The target was a bacterial protein of the protozoan/cyanobacterial globin family, from Pseudomonadota. Its site was largely helical, with a hydrophobic patch formed by L47, L51 and F65 next to H48. The acidic residues E44, E66, E69 and E119 lay to one side, and a loop running from F60 to N64 lay to the other.

Target sequence: MRALIACLSLVVATAMAPQPAAALSDDALYRALGEKAGIERVIETLLHRSLADPRIADTFEGANFERLEEKLVLQICELAGGPCVYDGLSMADSHMGQELTTAHFNALVENLRAAMAAEGVGFRAQNRLLALLAPMHRDVVTKP

The binder was a nanobody of 112 residues, numbered here sequentially along the chain rather than by an antibody convention.

Starting sequence: EVQLVESGGGLVQAGGSLRLSCVASGITVSKNFLAWYRQPPGNERDWVATIWKKKTLYADSVKGRFTVSRDNAKNTLYLQMNSLEPEDTATYYCWDNYNSIWGQGTLVTVSS

Predicted structure:
């Protein structure tokens, strides 16, 4: 399982066992997002909107946005079935991972949907990406 | 040493225009997430605009009247303010998110 918050626990190498390397990834969502360049535009807009959003802006204070963008692009690319491999740090290594609430997570999701809409991503693709991200609520929220 | 120095404030009549500058040192304006804020007399700071990469975003109260831009060669952030209203009276600050650094501010007074 590739998660947005890859734990620093360094899933023991046994996590390689039955990796779905034998199964082909469907990259339809990756293409629908506009491939890597489209995902980059969405993430740029997401970060822009989130810093302007007082509901969540403080979780980004001090963040290196260039590095954060790079890691988020790799995560979304991989999650969407694209040709990327996320090998970076968990959300815990960014200000976003510290003491996040359900309200913070909801604001982020709203900003992500708005960013996808602003970049011309179709409704079906938006819903598919959000559905893939929804189970991560438990892994991201550290303060109910 | 990171510094942000605002300038260009002053007294202007309603309907007028003003261009603020924020000269940066110790950072590269083309790389950092930068913003303009303003603090009306006796009030809290309000967000005005952000710029990062090729994208800008504006508060509803200034949208269409203010434009943020930058000159990478001069390492300077600008705020062009048009159609100024008395409600725009404030001390204007530029902000660098990465270093959590404010400038000293520049006062804009819009008279009716």
């Amino acid at each position: 399982m590739r998660a947005l918050i890859a734990c620093l626990s360094l899933v023991v190498a046994t996590a390689m066992a039955p990796q779905p390397a034998a199964a082909l990834s469907d990259d339809a969502l990756y293409r629908a997002l506009g491939e890597k360049a489209g995902i980059e535009r969405v993430i740029e807009t997401l970060l822009h909107r989130s810093l302007a959003d007082p509901r969540i802006a403080d979780t980004f204070e001090g963040a290196n946005f260039e590095r954060l963008e790079e890691k988020l692009v790799l995560q979304i690319c991989e999650l969407a079935g694209g040709p990327c491999v996320y090998d970076g740090l968990s959300m815990a290594d960014s200000h976003m991972g510290q003491e996040l609430t359900t309200a913070h997570f909801n604001a982020l999701v709203e900003n992500l949907r708005a960013a996808m809409a602003a970049e011309g991503v179709g409704f079906r693709a938006q819903n598919r990406l959000l559905a893939l991200l929804a189970p991560m609520h438990r892994d991201v929220v550290t303060k109910p | 040493e990171v510094q942000l120095v605002e300038s260009g404030g002053g007294l202007v009549q309603a309907g007028g225009s003003l261009r603020l500058s924020c000269v940066a040192s110790g950072i590269t304006v083309s790389k950092n997430f930068l913003a303009w804020y303003r603090q009306p007399p006796g009030n809290e700071r309000d967000w005005v605009a952000t710029i990062w990469k090729k994208k800008t975003l504006y508060a509803d109260s200034v949208k269409g009247r203010f434009t943020v831009s930058r000159d990478n060669a001069k390492n300077t952030l600008y705020l062009q303010m048009n159609s100024l209203e008395p409600e725009d009276t404030a001390t204007y600050y530029c902000w660098d998110n990465y270093n959590s650094i404010w400038g000293q501010g520049t006062l804009v007074t819009v008279s009716s």

All structures and binding outcomes described here came from calculation, and none from experiment.

In the starting model, the nanobody's CDR1 placed F33 on the hydrophobic patch. CDR2 brought W52, K53 and K55 to the acidic residues, while CDR3 followed the target's loop. This design served as the current lead when the rounds began.

Round 1 combined L57Y+S100A. In CDR2, L57 had rested against the target's R49, and in CDR3, S100 had formed a hydrogen bond with the target's E61. Predicted binding was much weaker, and the variant could not be placed reliably on the target. Alanine lacks the hydroxyl needed for that hydrogen bond, and tyrosine needs more room than leucine, but the paired change left it unclear which mattered.

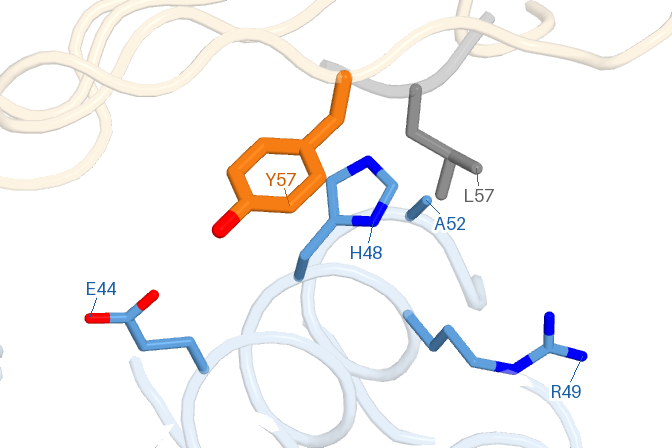
L57Y, with the old side chain in gray, the new one in orange, and target residues E44, H48, R49 and A52 in blue. Only one of the repeated predictions is pictured each time, with dashes for its possible hydrogen bonds; the text follows the consensus of the predictions, so the two can differ.

Round 2 tested L57Q+Y98W, replacing the leucine beside the target's R49 and a CDR3 tyrosine that lay against the target's A63 and N64. The pair gave far weaker predicted binding and no dependable model of the complex. Glutamine made a nonpolar contact polar, while tryptophan enlarged the ring facing the loop. Either could have disturbed the fit.

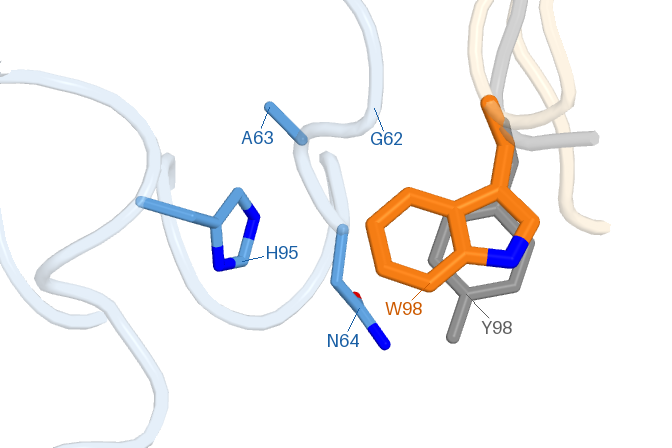
Y98W beside the target's G62, A63 and N64.

In round 3, L57W alone exchanged the leucine touching the target's R49 for the largest aromatic side chain. Binding was predicted to be much weaker, with the nanobody's position left uncertain. An indole ring can stack against arginine, but it may have been hard to accommodate among the neighboring side chains of this design.

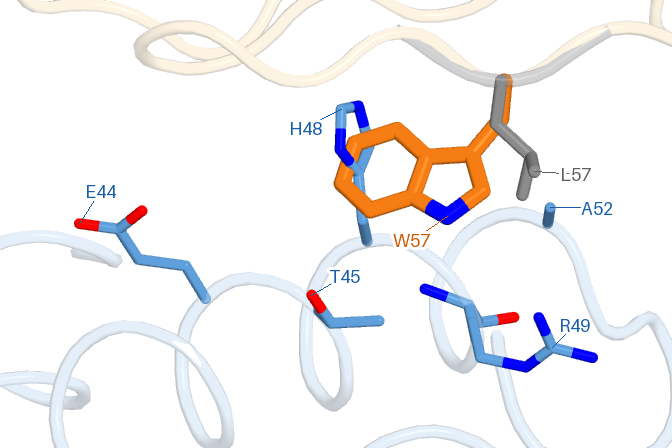
L57W laid onto the earlier design's pose, near target residues E44, T45, H48, R49 and A52.

Round 4 turned to CDR1 with F33M. The phenylalanine had sat against the target's H48, L51 and F65. Predicted binding weakened, and no trustworthy binding geometry emerged. Methionine is also hydrophobic, so the result suggested that this patch preferred the broad, rigid face of a ring to a flexible chain.

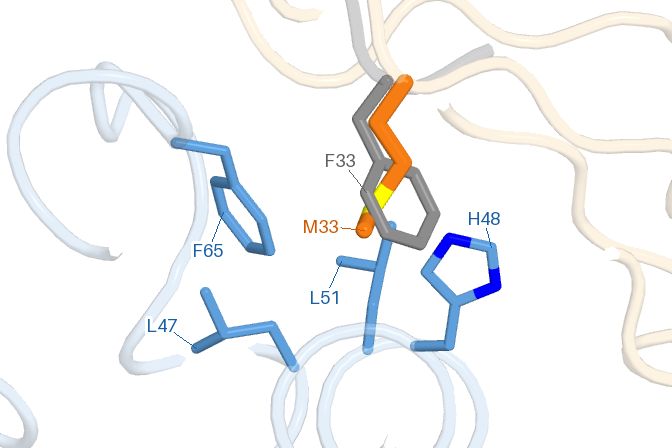
F33M among the target's L47, H48, L51 and F65.

Round 5 introduced L57K at the contact with the target's R49. The outcome was far weaker predicted binding, again without a well-defined complex. Placing a positive charge beside an arginine, and giving up leucine's branched nonpolar surface, offered a plausible explanation.

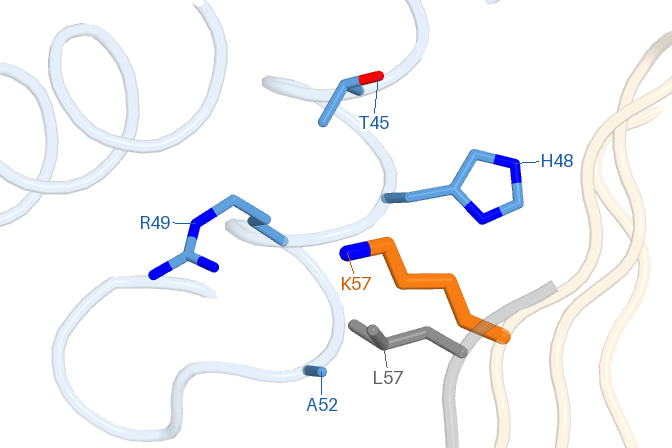
L57K near target residues T45, H48, R49 and A52.

The substitution in round 6 was N97W, in CDR3. N97 had touched the target's L51 and hydrogen-bonded to the backbone of F60, while its own backbone paired with that of G62. Predicted binding became much weaker, and the model did not settle on a credible arrangement. A residue held so close to the target's main chain probably had little room for an indole, which also could not reproduce the hydrogen bonding of a small amide.

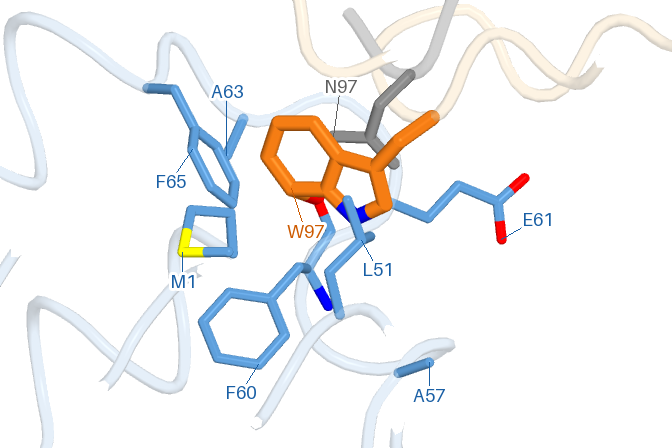
N97W with the target's L51, F60, E61, A63 and F65.

Round 7 made the substitution W52F. This CDR2 tryptophan had spanned the target's E44, L47, F65 and E69. Although the position stayed aromatic, predicted binding was far weaker and the placement unreliable. Tryptophan offers both a wide nonpolar face and a ring NH, which suit a boundary between hydrophobic and acidic residues. Phenylalanine is smaller and has no such donor.

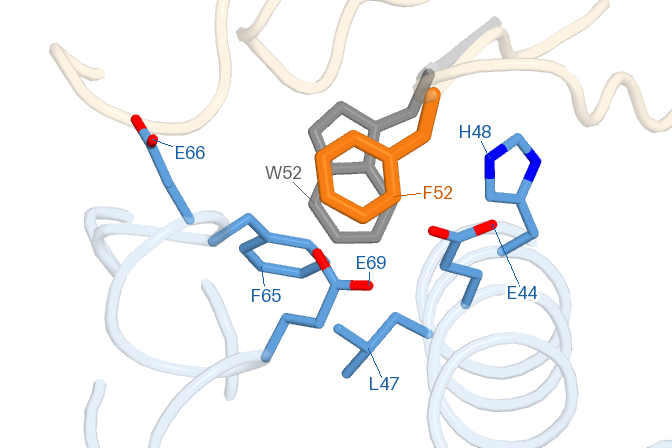
W52F surrounded by target residues E44, L47, F65, E66 and E69.

Round 8 tested I51R, at a CDR2 position where the nanobody's isoleucine only grazed the target's H48. Predicted binding was stronger, and the variant became the current lead. The arginine likewise made only marginal contact with H48. Elsewhere, F33 gained contact with the target's L47, while K55 no longer lay against the target's E44 and the nanobody's W95 drew away from E61. These small shifts did not clearly explain the gain, which may have been an indirect effect on how the nanobody sat.

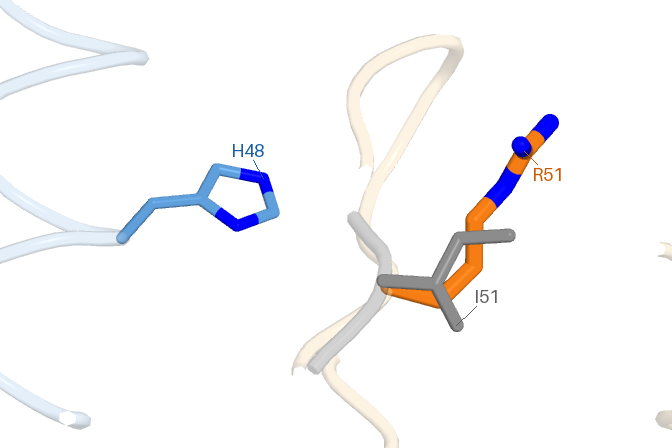
I51R and the target's H48.

Round 9 added F33I to the new lead, in which F33 covered the target's L47, H48, L51 and F65. This time predicted binding was weaker. Isoleucine still reached L51 and F65 but missed L47 and H48. The nanobody's W52 picked up contact with H48, and L57 with the target's A52. However, T50 lost its hydrogen bond to H48, and K55 lost both its hydrogen bond to the target's T45 and its salt bridge to E119. The shorter, branched side chain apparently covered too little of the patch and let the surrounding interface shift.

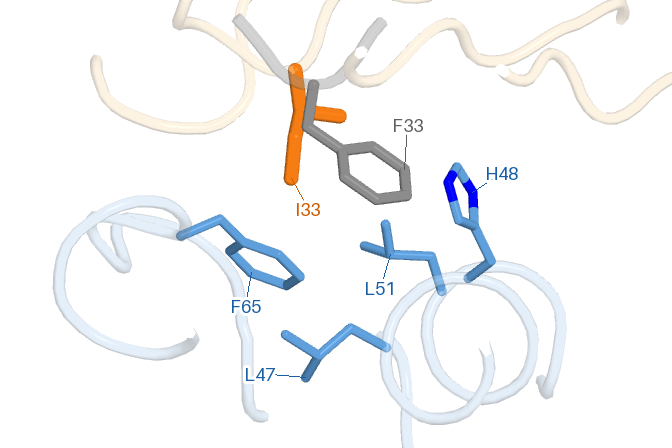
F33I facing the target's L47, H48, L51 and F65.

Round 10 paired F33W+L57W. In the current lead, F33 lay on the hydrophobic patch and H48, and L57 touched the target's H48 and R49. The combination strengthened predicted binding, and both substitutions were carried forward with I51R.

W33 kept the phenylalanine's partners, while W57 lay against the target's E44 and H48, away from R49. The nanobody's framework residue W47 moved from the target's A52 to H48, so that tryptophans now clustered around this histidine. W52 gained a hydrogen bond to the target's E69, and N97 gained one to the backbone of G62. In exchange, W52 left the target's L47 and T50 lost a hydrogen bond to H48.

L57W had given much weaker predicted binding on its own in round 3, so its effect appeared to depend on context. W33, R51 or both may have allowed a fit with room for the ring. Since F33W was never tested alone, neither tryptophan could be credited separately.

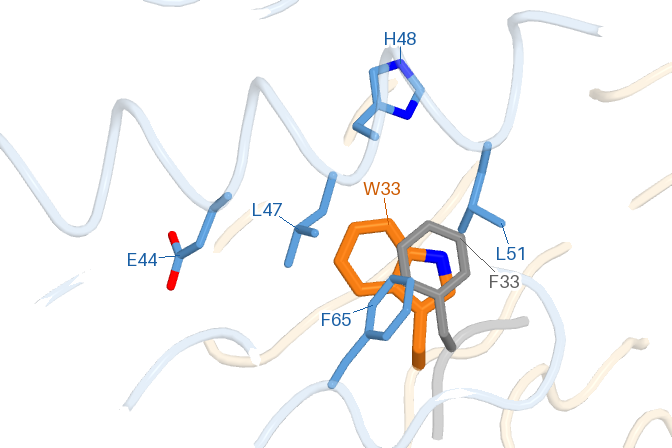
F33W with target residues E44, L47, H48, L51 and F65.

Round 11 examined W52H. The tryptophan now lay against the target's E44, F65 and E66 and donated a hydrogen bond to E69. With histidine, predicted binding was much weaker and the complex poorly defined. Histidine can also donate a hydrogen bond, so this result, together with W52F, suggested that the size and reach of the indole mattered.

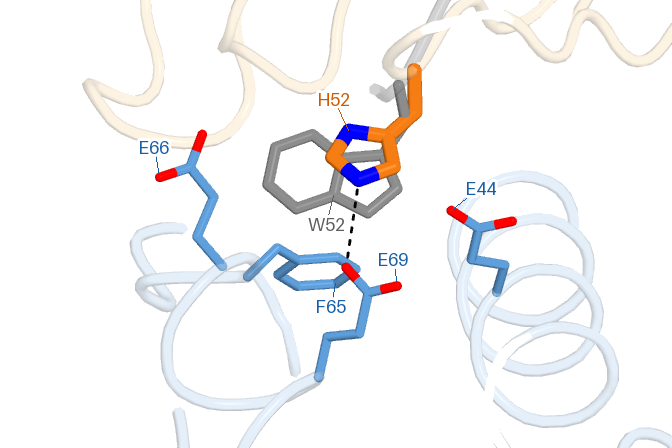
W52H near the target's E44, F65, E66 and E69.

In round 12, K53Y replaced a CDR2 lysine that formed a salt bridge with the target's E69. Far weaker predicted binding followed, with no convincing placement of the nanobody. The likely cost was the loss of a positive charge among glutamates, for which a neutral phenol could not compensate.

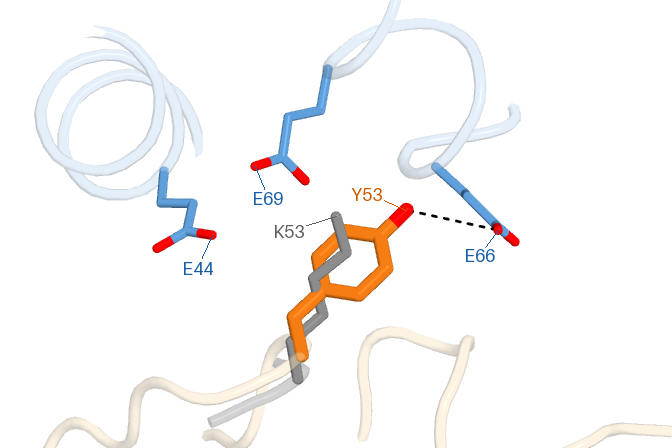
K53Y beside target residues E44, E66 and E69.

Round 13 combined K55Y+Y98G. K55 had formed a salt bridge with the target's E119, and Y98 had covered the target's A63 and N64. The variant was predicted to bind much more weakly, and its orientation remained unresolved. One substitution removed a charge, while the other removed a ring and probably loosened CDR3, but their effects could not be separated.

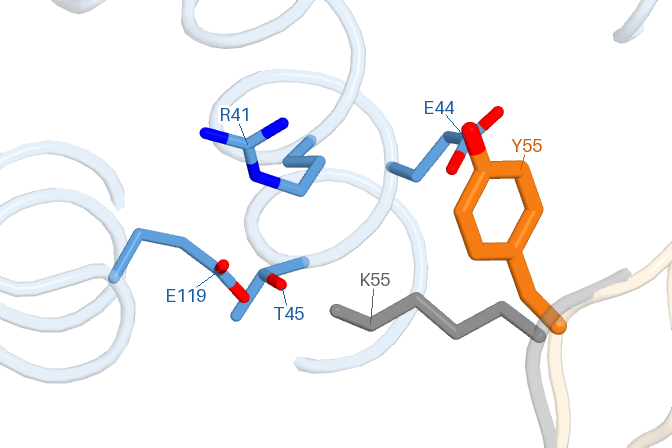
K55Y laid onto the earlier design's pose, with the target's R41, E44, T45 and E119.

Round 14 tested N97R. In the current lead, the asparagine touched the target's E61 and held the backbone of G62 through both its side chain and its main chain. Predicted binding was far weaker, and no reliable complex was obtained. Despite the nearby glutamate, arginine was probably too long to preserve this close approach to the loop.

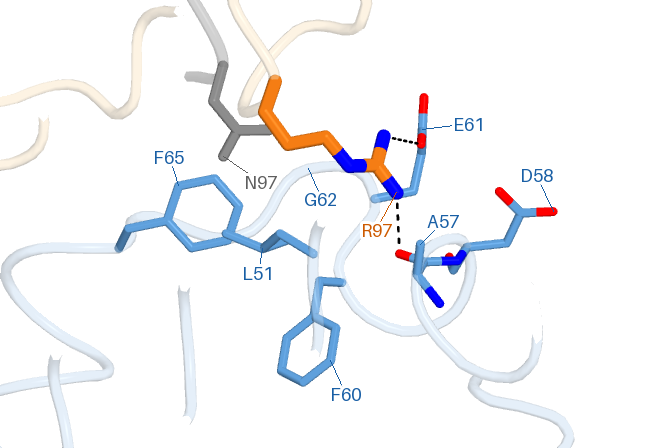
N97R near target residues L51, D58, F60, E61 and G62.

Round 15 placed N97V at the same contact with the target's E61 and G62. Here too, predicted binding was much weaker and the geometry uncertain. Valine is compact, but its side chain cannot form hydrogen bonds, and its branching may have altered the local backbone. Taken with tryptophan and arginine, it suggested that the position needed both small size and a suitable polar group.

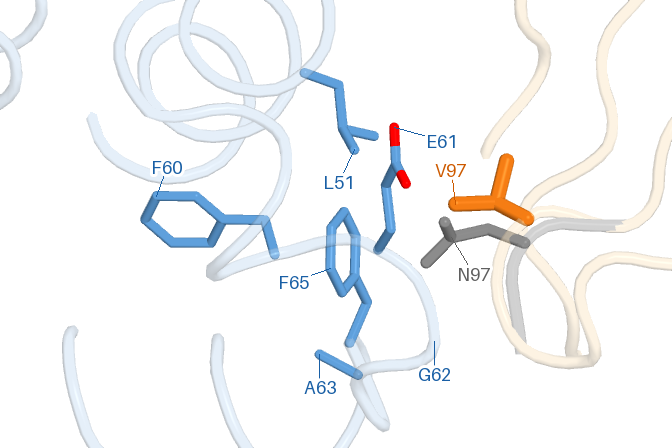
N97V laid onto the earlier design's pose, beside the target's L51, F60, E61, G62 and F65.

Round 16 introduced K55R, at the CDR2 lysine paired with the target's E119. Predicted binding was much stronger, and this variant became the current lead. R55 retained the salt bridge to E119, added one to the target's E44, and lay along that side chain. It also hydrogen-bonded to the target's T45 and the backbone of R41. The charge was unchanged, so the gain probably came from arginine's longer reach and its flat guanidinium group, which can serve several acceptors at once.

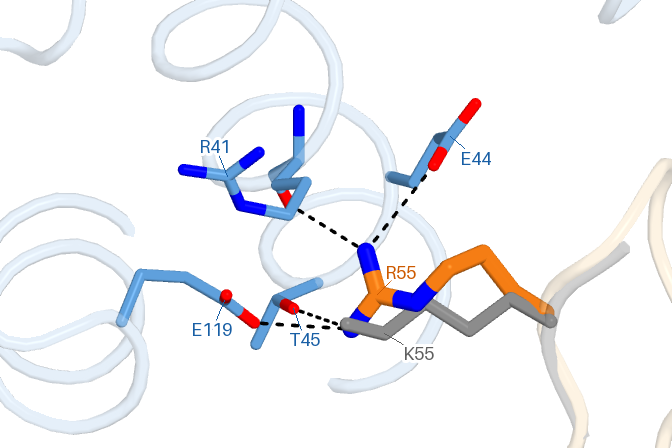
K55R with target residues R41, E44, T45 and E119.

Round 17 tested Y98I, replacing the tyrosine that rested on the target's A63 and N64. The result was much weaker predicted binding. Isoleucine only brushed the target's G62 and A63, and the neighboring N97 lost its side-chain and main-chain hydrogen bonds to G62. The tyrosine therefore seemed both to cover the loop and to keep N97 in position.

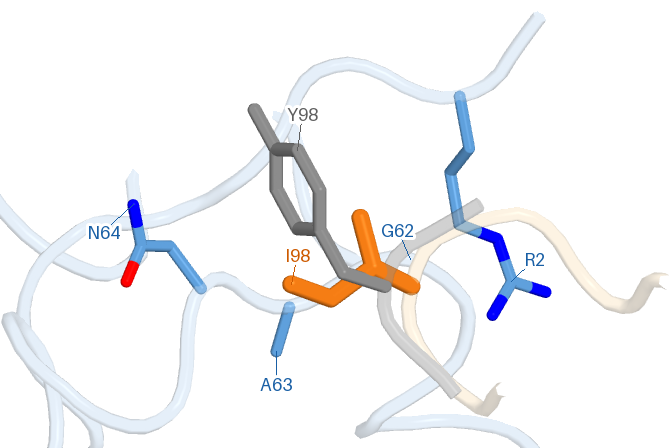
Y98I near the target's G62, A63 and N64.

The best design was the lead from round 16, carrying F33W+I51R+K55R+L57W. Its predicted binding was much stronger than that of the starting nanobody, and its interface was modelled with confidence.

Final sequence: EVQLVESGGGLVQAGGSLRLSCVASGITVSKNWLAWYRQPPGNERDWVATRWKKRTWYADSVKGRFTVSRDNAKNTLYLQMNSLEPEDTATYYCWDNYNSIWGQGTLVTVSS

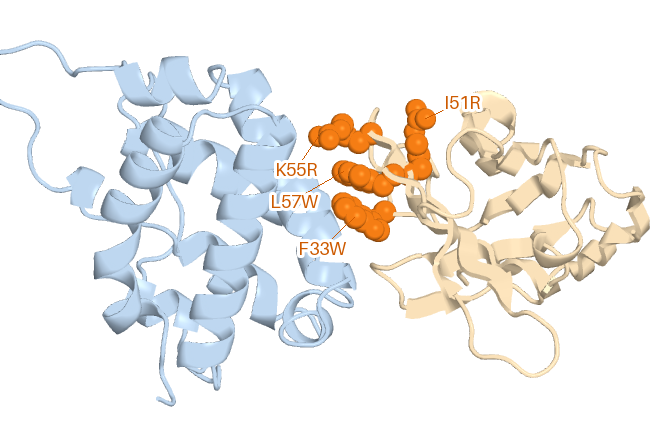
The final complex, with the target in pale blue, the nanobody in pale orange, and side chains that differ from the start as orange spheres.

For this target, the predictions favored large aromatic side chains over the helical surface. Nanobody position 33 called for a ring covering the target's L47, H48, L51 and F65, and position 52 for a tryptophan reaching from F65 to E69. W47 and W57 joined W33 around H48, although W57 was favored only in a design that also carried W33 and R51. The acidic side of the site was best met by positive charge, with lysine at 53 facing the target's E69 and arginine at 55 bridging E44 and E119. At the target's loop, the models preferred asparagine at 97 to bond with the backbone of G62, supported by tyrosine at 98 against A63 and N64. Arginine at 51 was also favored, for reasons its contacts did not reveal.

The predictions argued against aliphatic side chains at 33 or 98, smaller rings at 52, loss of the charge at 53, and bulky or nonpolar residues at 97. They also argued against changing position 57 in isolation, since the side chain it tolerated appeared to depend on the rest of the interface.